# Side-chain swaps in a nanobody against a hemerythrin family protein

The target is a hemerythrin family protein from Rhodospirillales.

Target sequence: MKDFSLGEAGLTGYRTLDGEHHVQIDLLSAFSRVASGAQEGGDLDEIFDRLVEYTKVHFASEQMLMRLYQYPRFDEHVVDHERTIERLEDLRQALARADETQARAVAADLKEWIIAHICSADLMLGQYLVRLGVGPG

Starting nanobody, numbered sequentially along the chain: QVQLVESGGGLVQPGGSLRLSCVASGFTSRFAYMNWFRQAPGKEREFVAGVSSRNGETYYADSVKGRFTVSRDDAKNTVYLQMNSLKPEDTGVYYCKRRRGKGFRGLWGQGTQVTVSS

In silico complex, binder last:
């Protein structure tokens, strides 16, 4: 947790979400290290693909929880997920076209967006689940 | 020790065809995009076409769709750009580019000249 961490402000209090957020942030950190050149020999495109696939699985898990426990802000939360997927696709296109300027800009925006989503929308979902006292925590 | 070498450029009349090659050596990863760019005199380099080494997906600039085809021969570590229906505005130096663990920046070849003129 030294280089890139959510800190206390990023913990929802619901253990399942907090654990999944850790994995997502680890992948984002690995992407950032390879992208900056701080980690030699890494495959930027492979790490990006793993980030995309994990993010989709994580979103599906959150949406299942929201349906199971009738989360009242379900529609708003799904819009946030859609906007995250749009940013991931924008980055994929920039990478595929070797557009370095665009790739750097989209990657920075994606990082800020993911952290903000965790610290706002996911925090509200986690607090809702904790107040209900349901699930594995 | 990593190197990209383009070849196949030349002078061709409008409507003609050329096939460019980019031979890559010294690379150990097969999961990268290999891209073609071009630069006309006095202009910035612009993306032309690319291919993914992972899944073979191809990408094209709007100006070349339907006329250019990018392909890959993994056994020869070579990427090709088949250029058909060439136009004077396709004139320029064609470069191939690939990433190798150096962030978003990549390695460029030295380029090959394509001239489309009557």
């Amino acid at each position: 947790m030294k280089d890139f961490s959510l800190g206390e402000a990023g913990l929802t209090g619901y253990r399942t979400l907090d654990g999944e957020h850790h994995v997502q942030i680890d992948l984002l950190s690995a992407f950032s290290r390879v992208a900056s050149g701080a980690q030699e020999g890494g495959d930027l495109d492979e790490i990006f693909d793993r980030l995309v696939e994990y993010t989709k699985v994580h979103f599906a898990s959150e949406q299942m929880l929201m349906r199971l426990y009738q989360y009242p802000r379900f529609d708003e939360h799904v819009v946030d997920h859609e906007r995250t997927i749009e940013r991931l696709e924008d980055l994929r296109q920039a990478l595929a076209r070797a557009d370095e300027t665009q790739a750097r800009a989209v990657a920075a925006d994606l990082k800020e967006w993911i952290i903000a989503h965790i610290c706002s929308a996911d925090l509200m979902l986690g607090q809702y689940l904790v107040r209900l006292g349901v699930g594995p925590g | 020790q990593v190197q990209l070498v383009e070849s196949g450029g030349g002078l061709v009349q409008p409507g003609g065809s050329l096939r460019l090659s980019c031979v890559a050596s010294g690379f150990t990863s097969r999961f990268a995009y290999m891209n073609w760019f071009r630069q006309a005199p006095g202009k910035e380099r612009e993306f032309v076409a690319g291919v993914s080494s992972r899944n073979g997906e191809t990408y094209y600039a709007d100006s070349v769709k339907g006329r250019f085809t990018v392909s890959r021969d993994d056994a020869k570590n070579t990427v090709y750009l088949q250029m058909n229906s060439l136009k004077p505005e396709d004139t320029g130096v064609y470069y191939c580019k690939r990433r190798r663990g150096k962030g978003f920046r990549g390695l460029w070849g030295q380029g090959t000249q394509v001239t489309v003129s009557s």

All structures and outcomes here come from computation rather than measurement.

## p.Ser29Leu + p.Arg54Val + p.Arg105Lys

Binder Arg54 forms a salt bridge with target Asp49, binder Arg105 rests against target Glu100, and binder Ser29 makes no lasting contact. For this mutant, the predicted interface is far worse.

No reliable pose emerges. Valine cannot pair with a carboxylate, which may contribute, and the parent sequence stays.

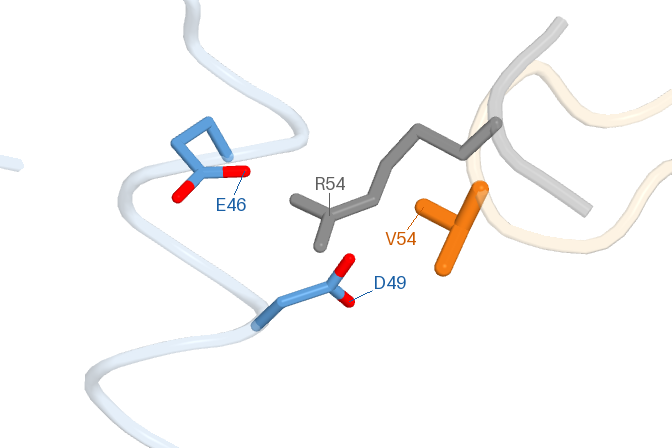
p.Arg54Val on the parent's pose near target Glu46 and Asp49, with the old side chain gray, the new one orange and target residues blue. Throughout, dashed lines are the polar contacts of just the one model drawn; the discussion ignores those that don't recur across predictions.

## p.Ala32Val + p.Asn35Arg + p.Tyr59His

Binder Ala32 grazes target Asp45. Binder Asn35 hydrogen-bonds to the backbone of target Ala96, where binder Tyr59 also rests. With these swaps, the nanobody is expected to bind much less readily.

Its placement is uncertain, but arginine may be too long for the backbone contact that asparagine makes.

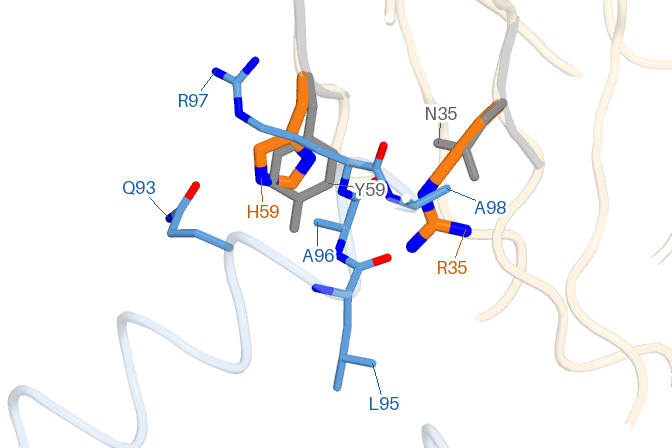
p.Asn35Arg + p.Tyr59His on the parent's pose, beside target Gln93, Ala96 and Arg97.

## p.Phe31His + p.Tyr33Phe + p.Arg54His + p.Phe104Glu

Binder Phe104 nestles among target residues including Phe31, Ala35, Leu44, Leu95 and Ala103. Binder Tyr33 meets target Asp45 and Ala96, binder Arg54 pairs with target Asp49, and the binder's own Phe31 has no steady partner. Modeling suggests a large loss of affinity.

No dependable pose remains. Placing glutamate in a mostly hydrophobic patch is one likely cost.

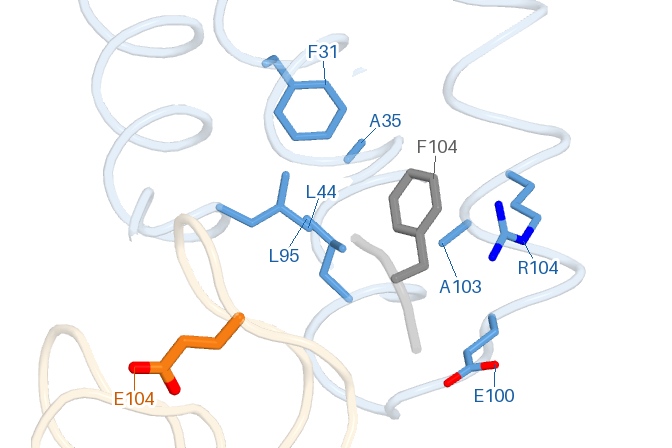
p.Phe104Glu on the parent's pose, among target Phe31, Leu44 and Leu95.

## p.Ala32Tyr + p.Gly106Lys

Consider enlarging binder Ala32 and Gly106, which brush target Asp45 and Glu100, respectively. Relative to the parent sequence, predicted affinity is sharply lowered.

The mutant finds no clear pose. Such light contacts explain little, though larger residues could crowd the interface or reshape the loops.

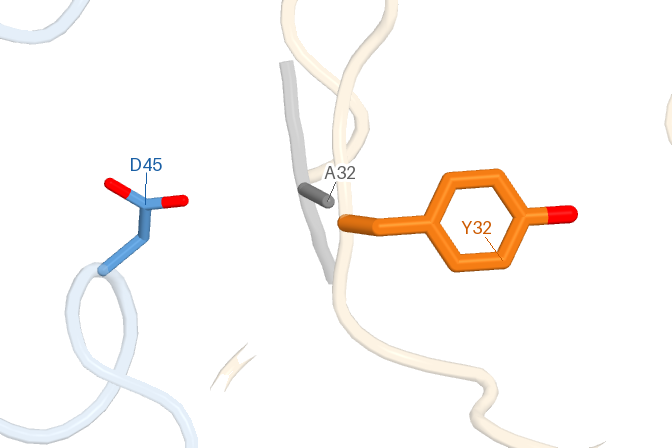
p.Ala32Tyr on the parent's pose, next to target Asp45.

## p.Phe31Asn + p.Arg99Phe

Binder Arg99 forms a salt bridge with target Asp45 and hydrogen-bonds to the backbone of target Leu95, while binder Phe31 has no stable contact. This mutant's computed affinity is much lower than that of the parent sequence.

Its contacts are unresolved. Phenylalanine can supply neither polar interaction, which plausibly accounts for the loss.

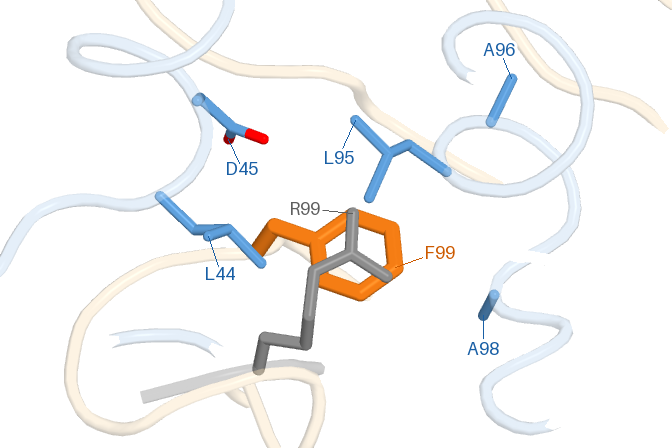
p.Arg99Phe beside target Asp45 and Leu95.

## p.Gly101Tyr + p.Phe104Lys

Binder Gly101 skims target Gly42, and binder Phe104 occupies the target's hydrophobic patch. For this mutant, the modeled interface is far worse.

No trustworthy pose appears. Burying lysine's charge is probably costly, and tyrosine may restrict a turn that glycine allows.

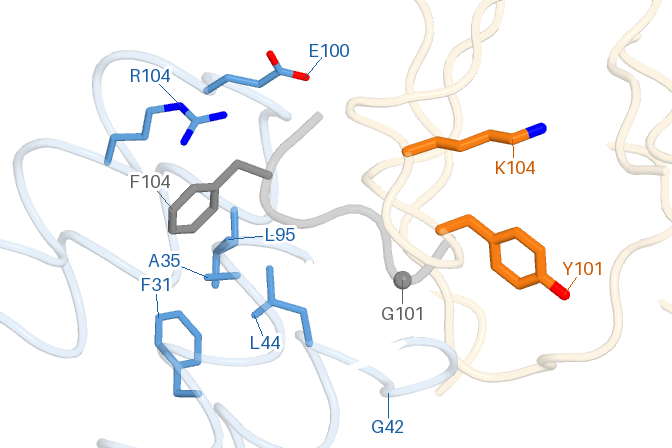
p.Gly101Tyr + p.Phe104Lys on the parent's pose, near target Gly42, Leu44 and Leu95.

## p.Phe31Leu + p.Ala32Leu + p.Tyr33Arg + p.Phe104Ile

Binder Phe31 and Ala32 make little or no contact, whereas binder Tyr33 lies against target Asp45 and Ala96, and binder Phe104 against target Leu44 and Leu95. So altered, the nanobody is predicted to bind far less readily.

The pose is unsettled. Isoleucine may cover the patch less fully than a ring does, but the accompanying swaps could equally be responsible.

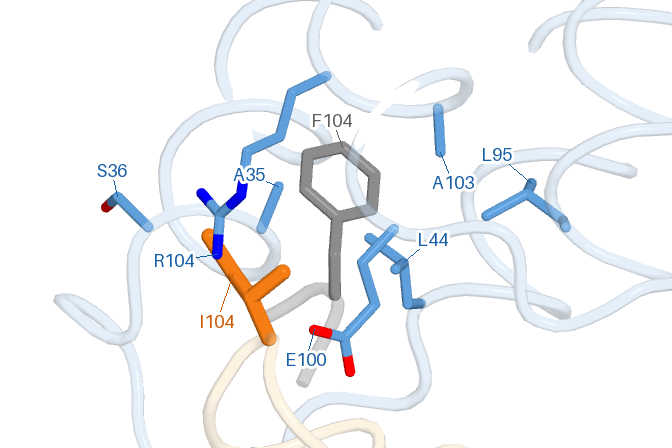
p.Phe104Ile on the parent's pose, among target Ala35, Leu44 and Leu95.

## p.Ala32Arg + p.Asn35Gln + p.Asn55Asp + p.Phe104Trp

Binder Ala32 grazes target Asp45, binder Asn35 bonds to the target's Ala96 backbone, and binder Phe104 sits in the hydrophobic patch. Binder Asn55 has no steady partner. Modeling suggests a gain in affinity, and this mutant becomes the parent sequence.

Binder Arg32 now forms salt bridges with target Asp43 and Glu46, and binder Gln35 bonds to the backbone of target Ala96 and Ala98. Binder Trp104 lies against target Ala35, Leu44 and Ala103 and hydrogen-bonds to the target's Glu100 backbone. Binder Asp55 remains unengaged.

Elsewhere, binder Tyr33 gains a bond to the target's Ala96 backbone and binder Tyr59 reaches target Gln93, while binder Phe37 leaves target Ala98. Charge pairing, glutamine's reach and tryptophan's broad ring with its NH donor may all help, but none is tested alone.

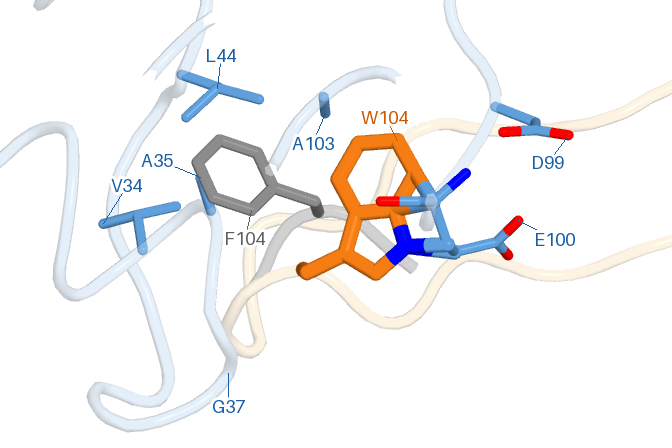
p.Phe104Trp, with the old binder laid onto the new pose, near target Ala35, Leu44 and Glu100.

## p.Gln35Glu + p.Gly101Asp

Consider acidic replacements for binder Gln35, bonded to the target's Ala96 and Ala98 backbone, and binder Gly101, lightly touching target Glu40 and Gly41. Predicted affinity falls far below that of the parent sequence.

No reliable pose results. Glutamate lacks glutamine's hydrogen-bond donor, and aspartate may be repelled by the acidic target loop.

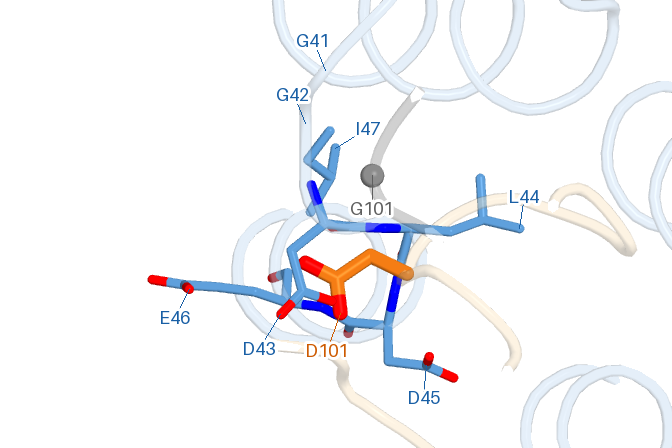
p.Gly101Asp on the parent's pose, near target Gly42, Asp43 and Asp45.

## p.Tyr33Phe + p.Arg99Leu + p.Trp104Tyr

Binder Tyr33, Arg99 and Trp104 hydrogen-bond to the backbone of target Ala96, Leu95 and Glu100, respectively, and the arginine also pairs with target Asp45. In the model, this mutant's affinity appears much lower.

Its placement is unclear. Keeping aromatic rings is apparently insufficient when the original hydroxyl, positive charge and indole disappear together.

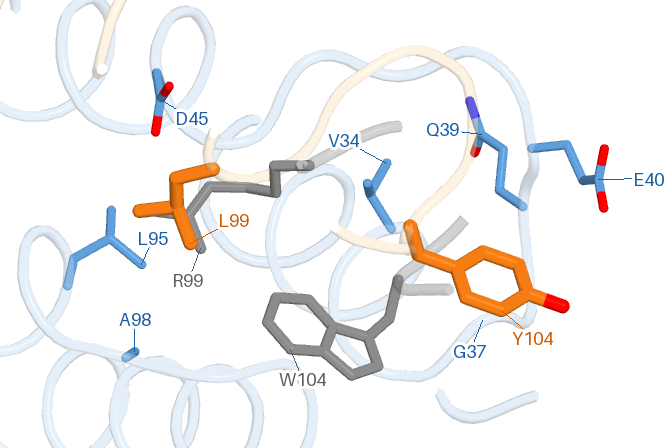
p.Arg99Leu + p.Trp104Tyr near target Val34, Asp45 and Leu95.

## p.Arg32Tyr + p.Arg54Lys + p.Arg99Pro + p.Gly106Ala

Binder Arg32 pairs with target Asp43 and Glu46, and binder Arg99 with target Asp45. Binder Arg54 currently lacks a steady partner, and binder Gly106 brushes target Glu100. For this mutant, predicted binding is far worse.

No clear pose forms. Removing positive charge opposite the acidic stretch probably hurts, and proline may also distort CDR3.

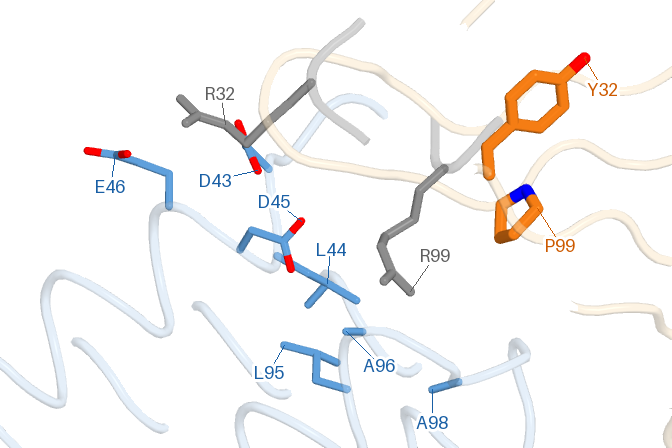
p.Arg32Tyr + p.Arg99Pro beside target Asp43, Asp45 and Glu46.

## p.Gln35Ile + p.Gly101Tyr + p.Gly103Asn

Binder Gln35 bonds to the target's Ala96 and Ala98 backbone, while binder Gly101 and Gly103 skim the region around target Glu40. Carrying these swaps, the nanobody is expected to bind much less readily.

The new contacts are uncertain. Isoleucine's side chain cannot hydrogen-bond, and losing the glycines may hinder CDR3's close approach.

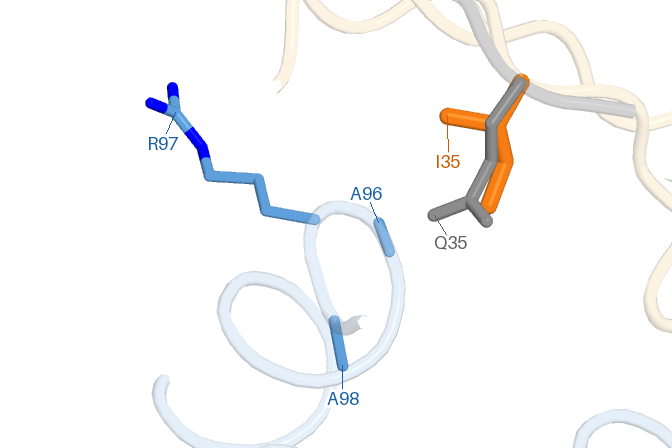
p.Gln35Ile beside target Ala96, Arg97 and Ala98.

## p.Tyr59Gln + p.Arg100Leu

Binder Tyr59 rests on target Gln93 and Ala96, and binder Arg100 only just reaches target Gly42. Modeling suggests a steep loss of affinity.

No dependable pose is found. Glutamine may be a poor substitute for a flat ring against the target helix, although the swaps cannot be separated.

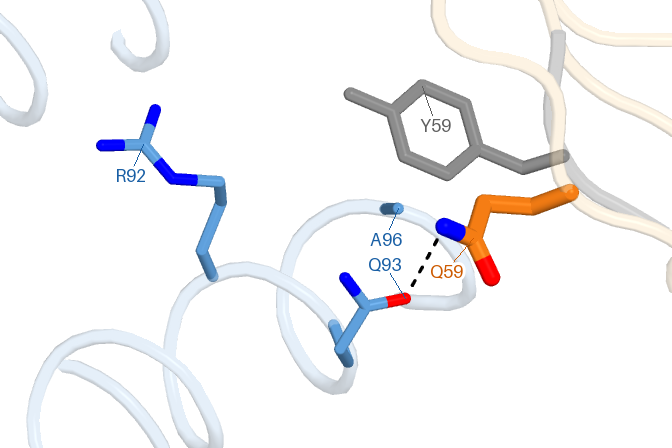
p.Tyr59Gln beside target Arg92, Gln93 and Ala96.

## p.Arg32Asn + p.Arg105Asp

Consider replacing binder Arg32, salt-bridged to target Asp43 and Glu46, and binder Arg105, which now has no lasting contact. Relative to the parent sequence, predicted affinity is raised, and both swaps carry forward.

The pose shifts, with binder Asn32 against target Asp45 and binder Asp105 unengaged. Binder Gln35 trades its backbone bond at target Ala98 for one at Leu95, binder Arg54 returns to target Asp49, and binder Gly103 bonds backbone to backbone with target Gly42. Binder Tyr33 loses its hydrogen bond to target Ala96, and binder Lys97 its salt bridge with target Glu100. The benefit may come from this overall resettling, since the swapped residues' own contacts do not explain it.

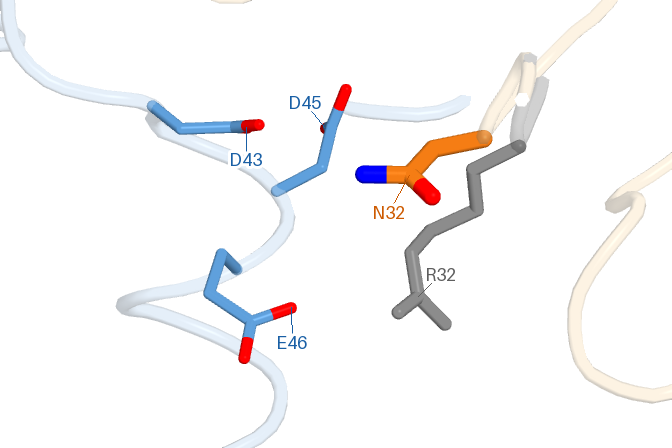
p.Arg32Asn, with the old binder laid onto the new pose, near target Asp43, Asp45 and Glu46.

## p.Tyr33His + p.Trp104Val

Binder Tyr33 contacts target Asp45 and Ala96. Binder Trp104 covers target Leu44 and Leu95 and now bonds to the target's Ala35 backbone. This mutant's computed affinity is far below that of the parent sequence.

Its pose is unresolved. Valine probably leaves much of the patch uncovered, and its side chain offers no hydrogen bond.

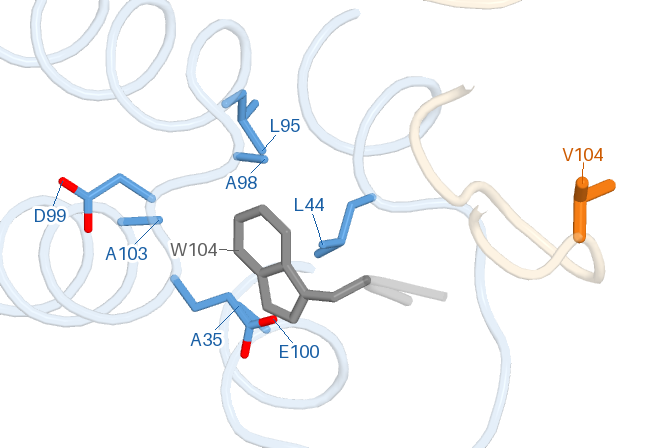
p.Trp104Val on the parent's pose, among target Ala35, Leu44 and Leu95.

## p.Asn32Lys + p.Arg54Lys + p.Trp104Arg

Binder Asn32 touches target Asp45, binder Arg54 pairs with target Glu46, Asp49 and Glu53, and binder Trp104 fills the hydrophobic patch. For this mutant, the predicted interface is much worse.

No reliable placement emerges. Even with acids nearby, arginine is probably ill suited to a site lined with leucine and alanine.

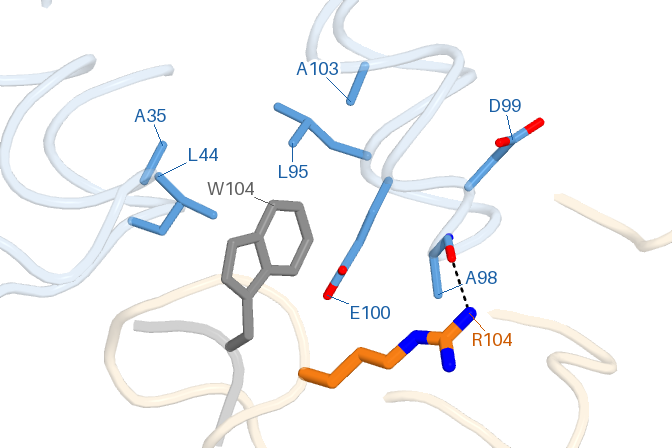
p.Trp104Arg among target Leu44, Leu95 and Glu100.

## p.Ser29Phe + p.Asn32Arg + p.Arg100Thr

Binder Asn32 lies against target Asp45, while binder Ser29 and Arg100 have no steady partners. With these swaps, the nanobody is predicted to bind more readily, and all are kept.

Binder Arg32 rests on target Asp45 without recovering its earlier salt bridges, and binder Phe29 and Thr100 make no stable contact. Binder Tyr33 and Arg99 gain packing against target Leu95. This suggests an indirect adjustment of the loops, which cannot be assigned to one swap.

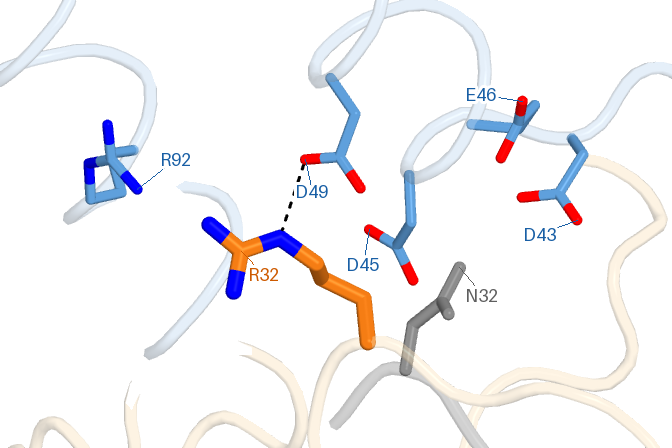
p.Asn32Arg near target Asp43, Asp45 and Glu46.

## What the predictions favor for this target

This last mutant is the best overall, with predicted binding far better than the start and a confidently modeled interface. It carries p.Ser29Phe + p.Ala32Arg + p.Asn35Gln + p.Asn55Asp + p.Arg100Thr + p.Phe104Trp + p.Arg105Asp.

Final sequence: QVQLVESGGGLVQPGGSLRLSCVASGFTFRFRYMQWFRQAPGKEREFVAGVSSRDGETYYADSVKGRFTVSRDDAKNTVYLQMNSLKPEDTGVYYCKRRTGKGWDGLWGQGTQVTVSS

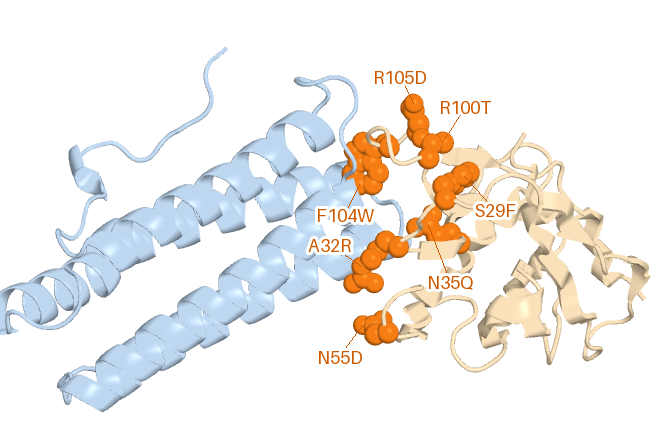
The final complex, with the target pale blue, the binder pale orange and side chains that differ from the start as orange spheres.

Because every mutant combines swaps, preferences at single positions are inferences. The predictions favor a large, mostly nonpolar ring at binder position 104, with tryptophan in the best design covering target Ala35, Leu44, Leu95 and Ala103. They also favor binder Arg99 and Arg54 opposite target Asp45 and Asp49, respectively.

Along the target helix from Arg92 to Arg97, the favored binder uses the rings of Tyr33, Phe47 and Tyr59 for packing, and the Gln35 amide and Tyr60 backbone for hydrogen bonds. Glycines at binder positions 101 and 103 appear to let CDR3 bond to the backbone of target Asp43 and Gly42. Binder position 32 accepts arginine or asparagine, depending on context.

The swaps to avoid, by these predictions, are those that put charged or smaller aliphatic residues at binder position 104, remove binder Arg99 or the interface tyrosines, abandon the amide at binder position 35, or enlarge the CDR3 glycines.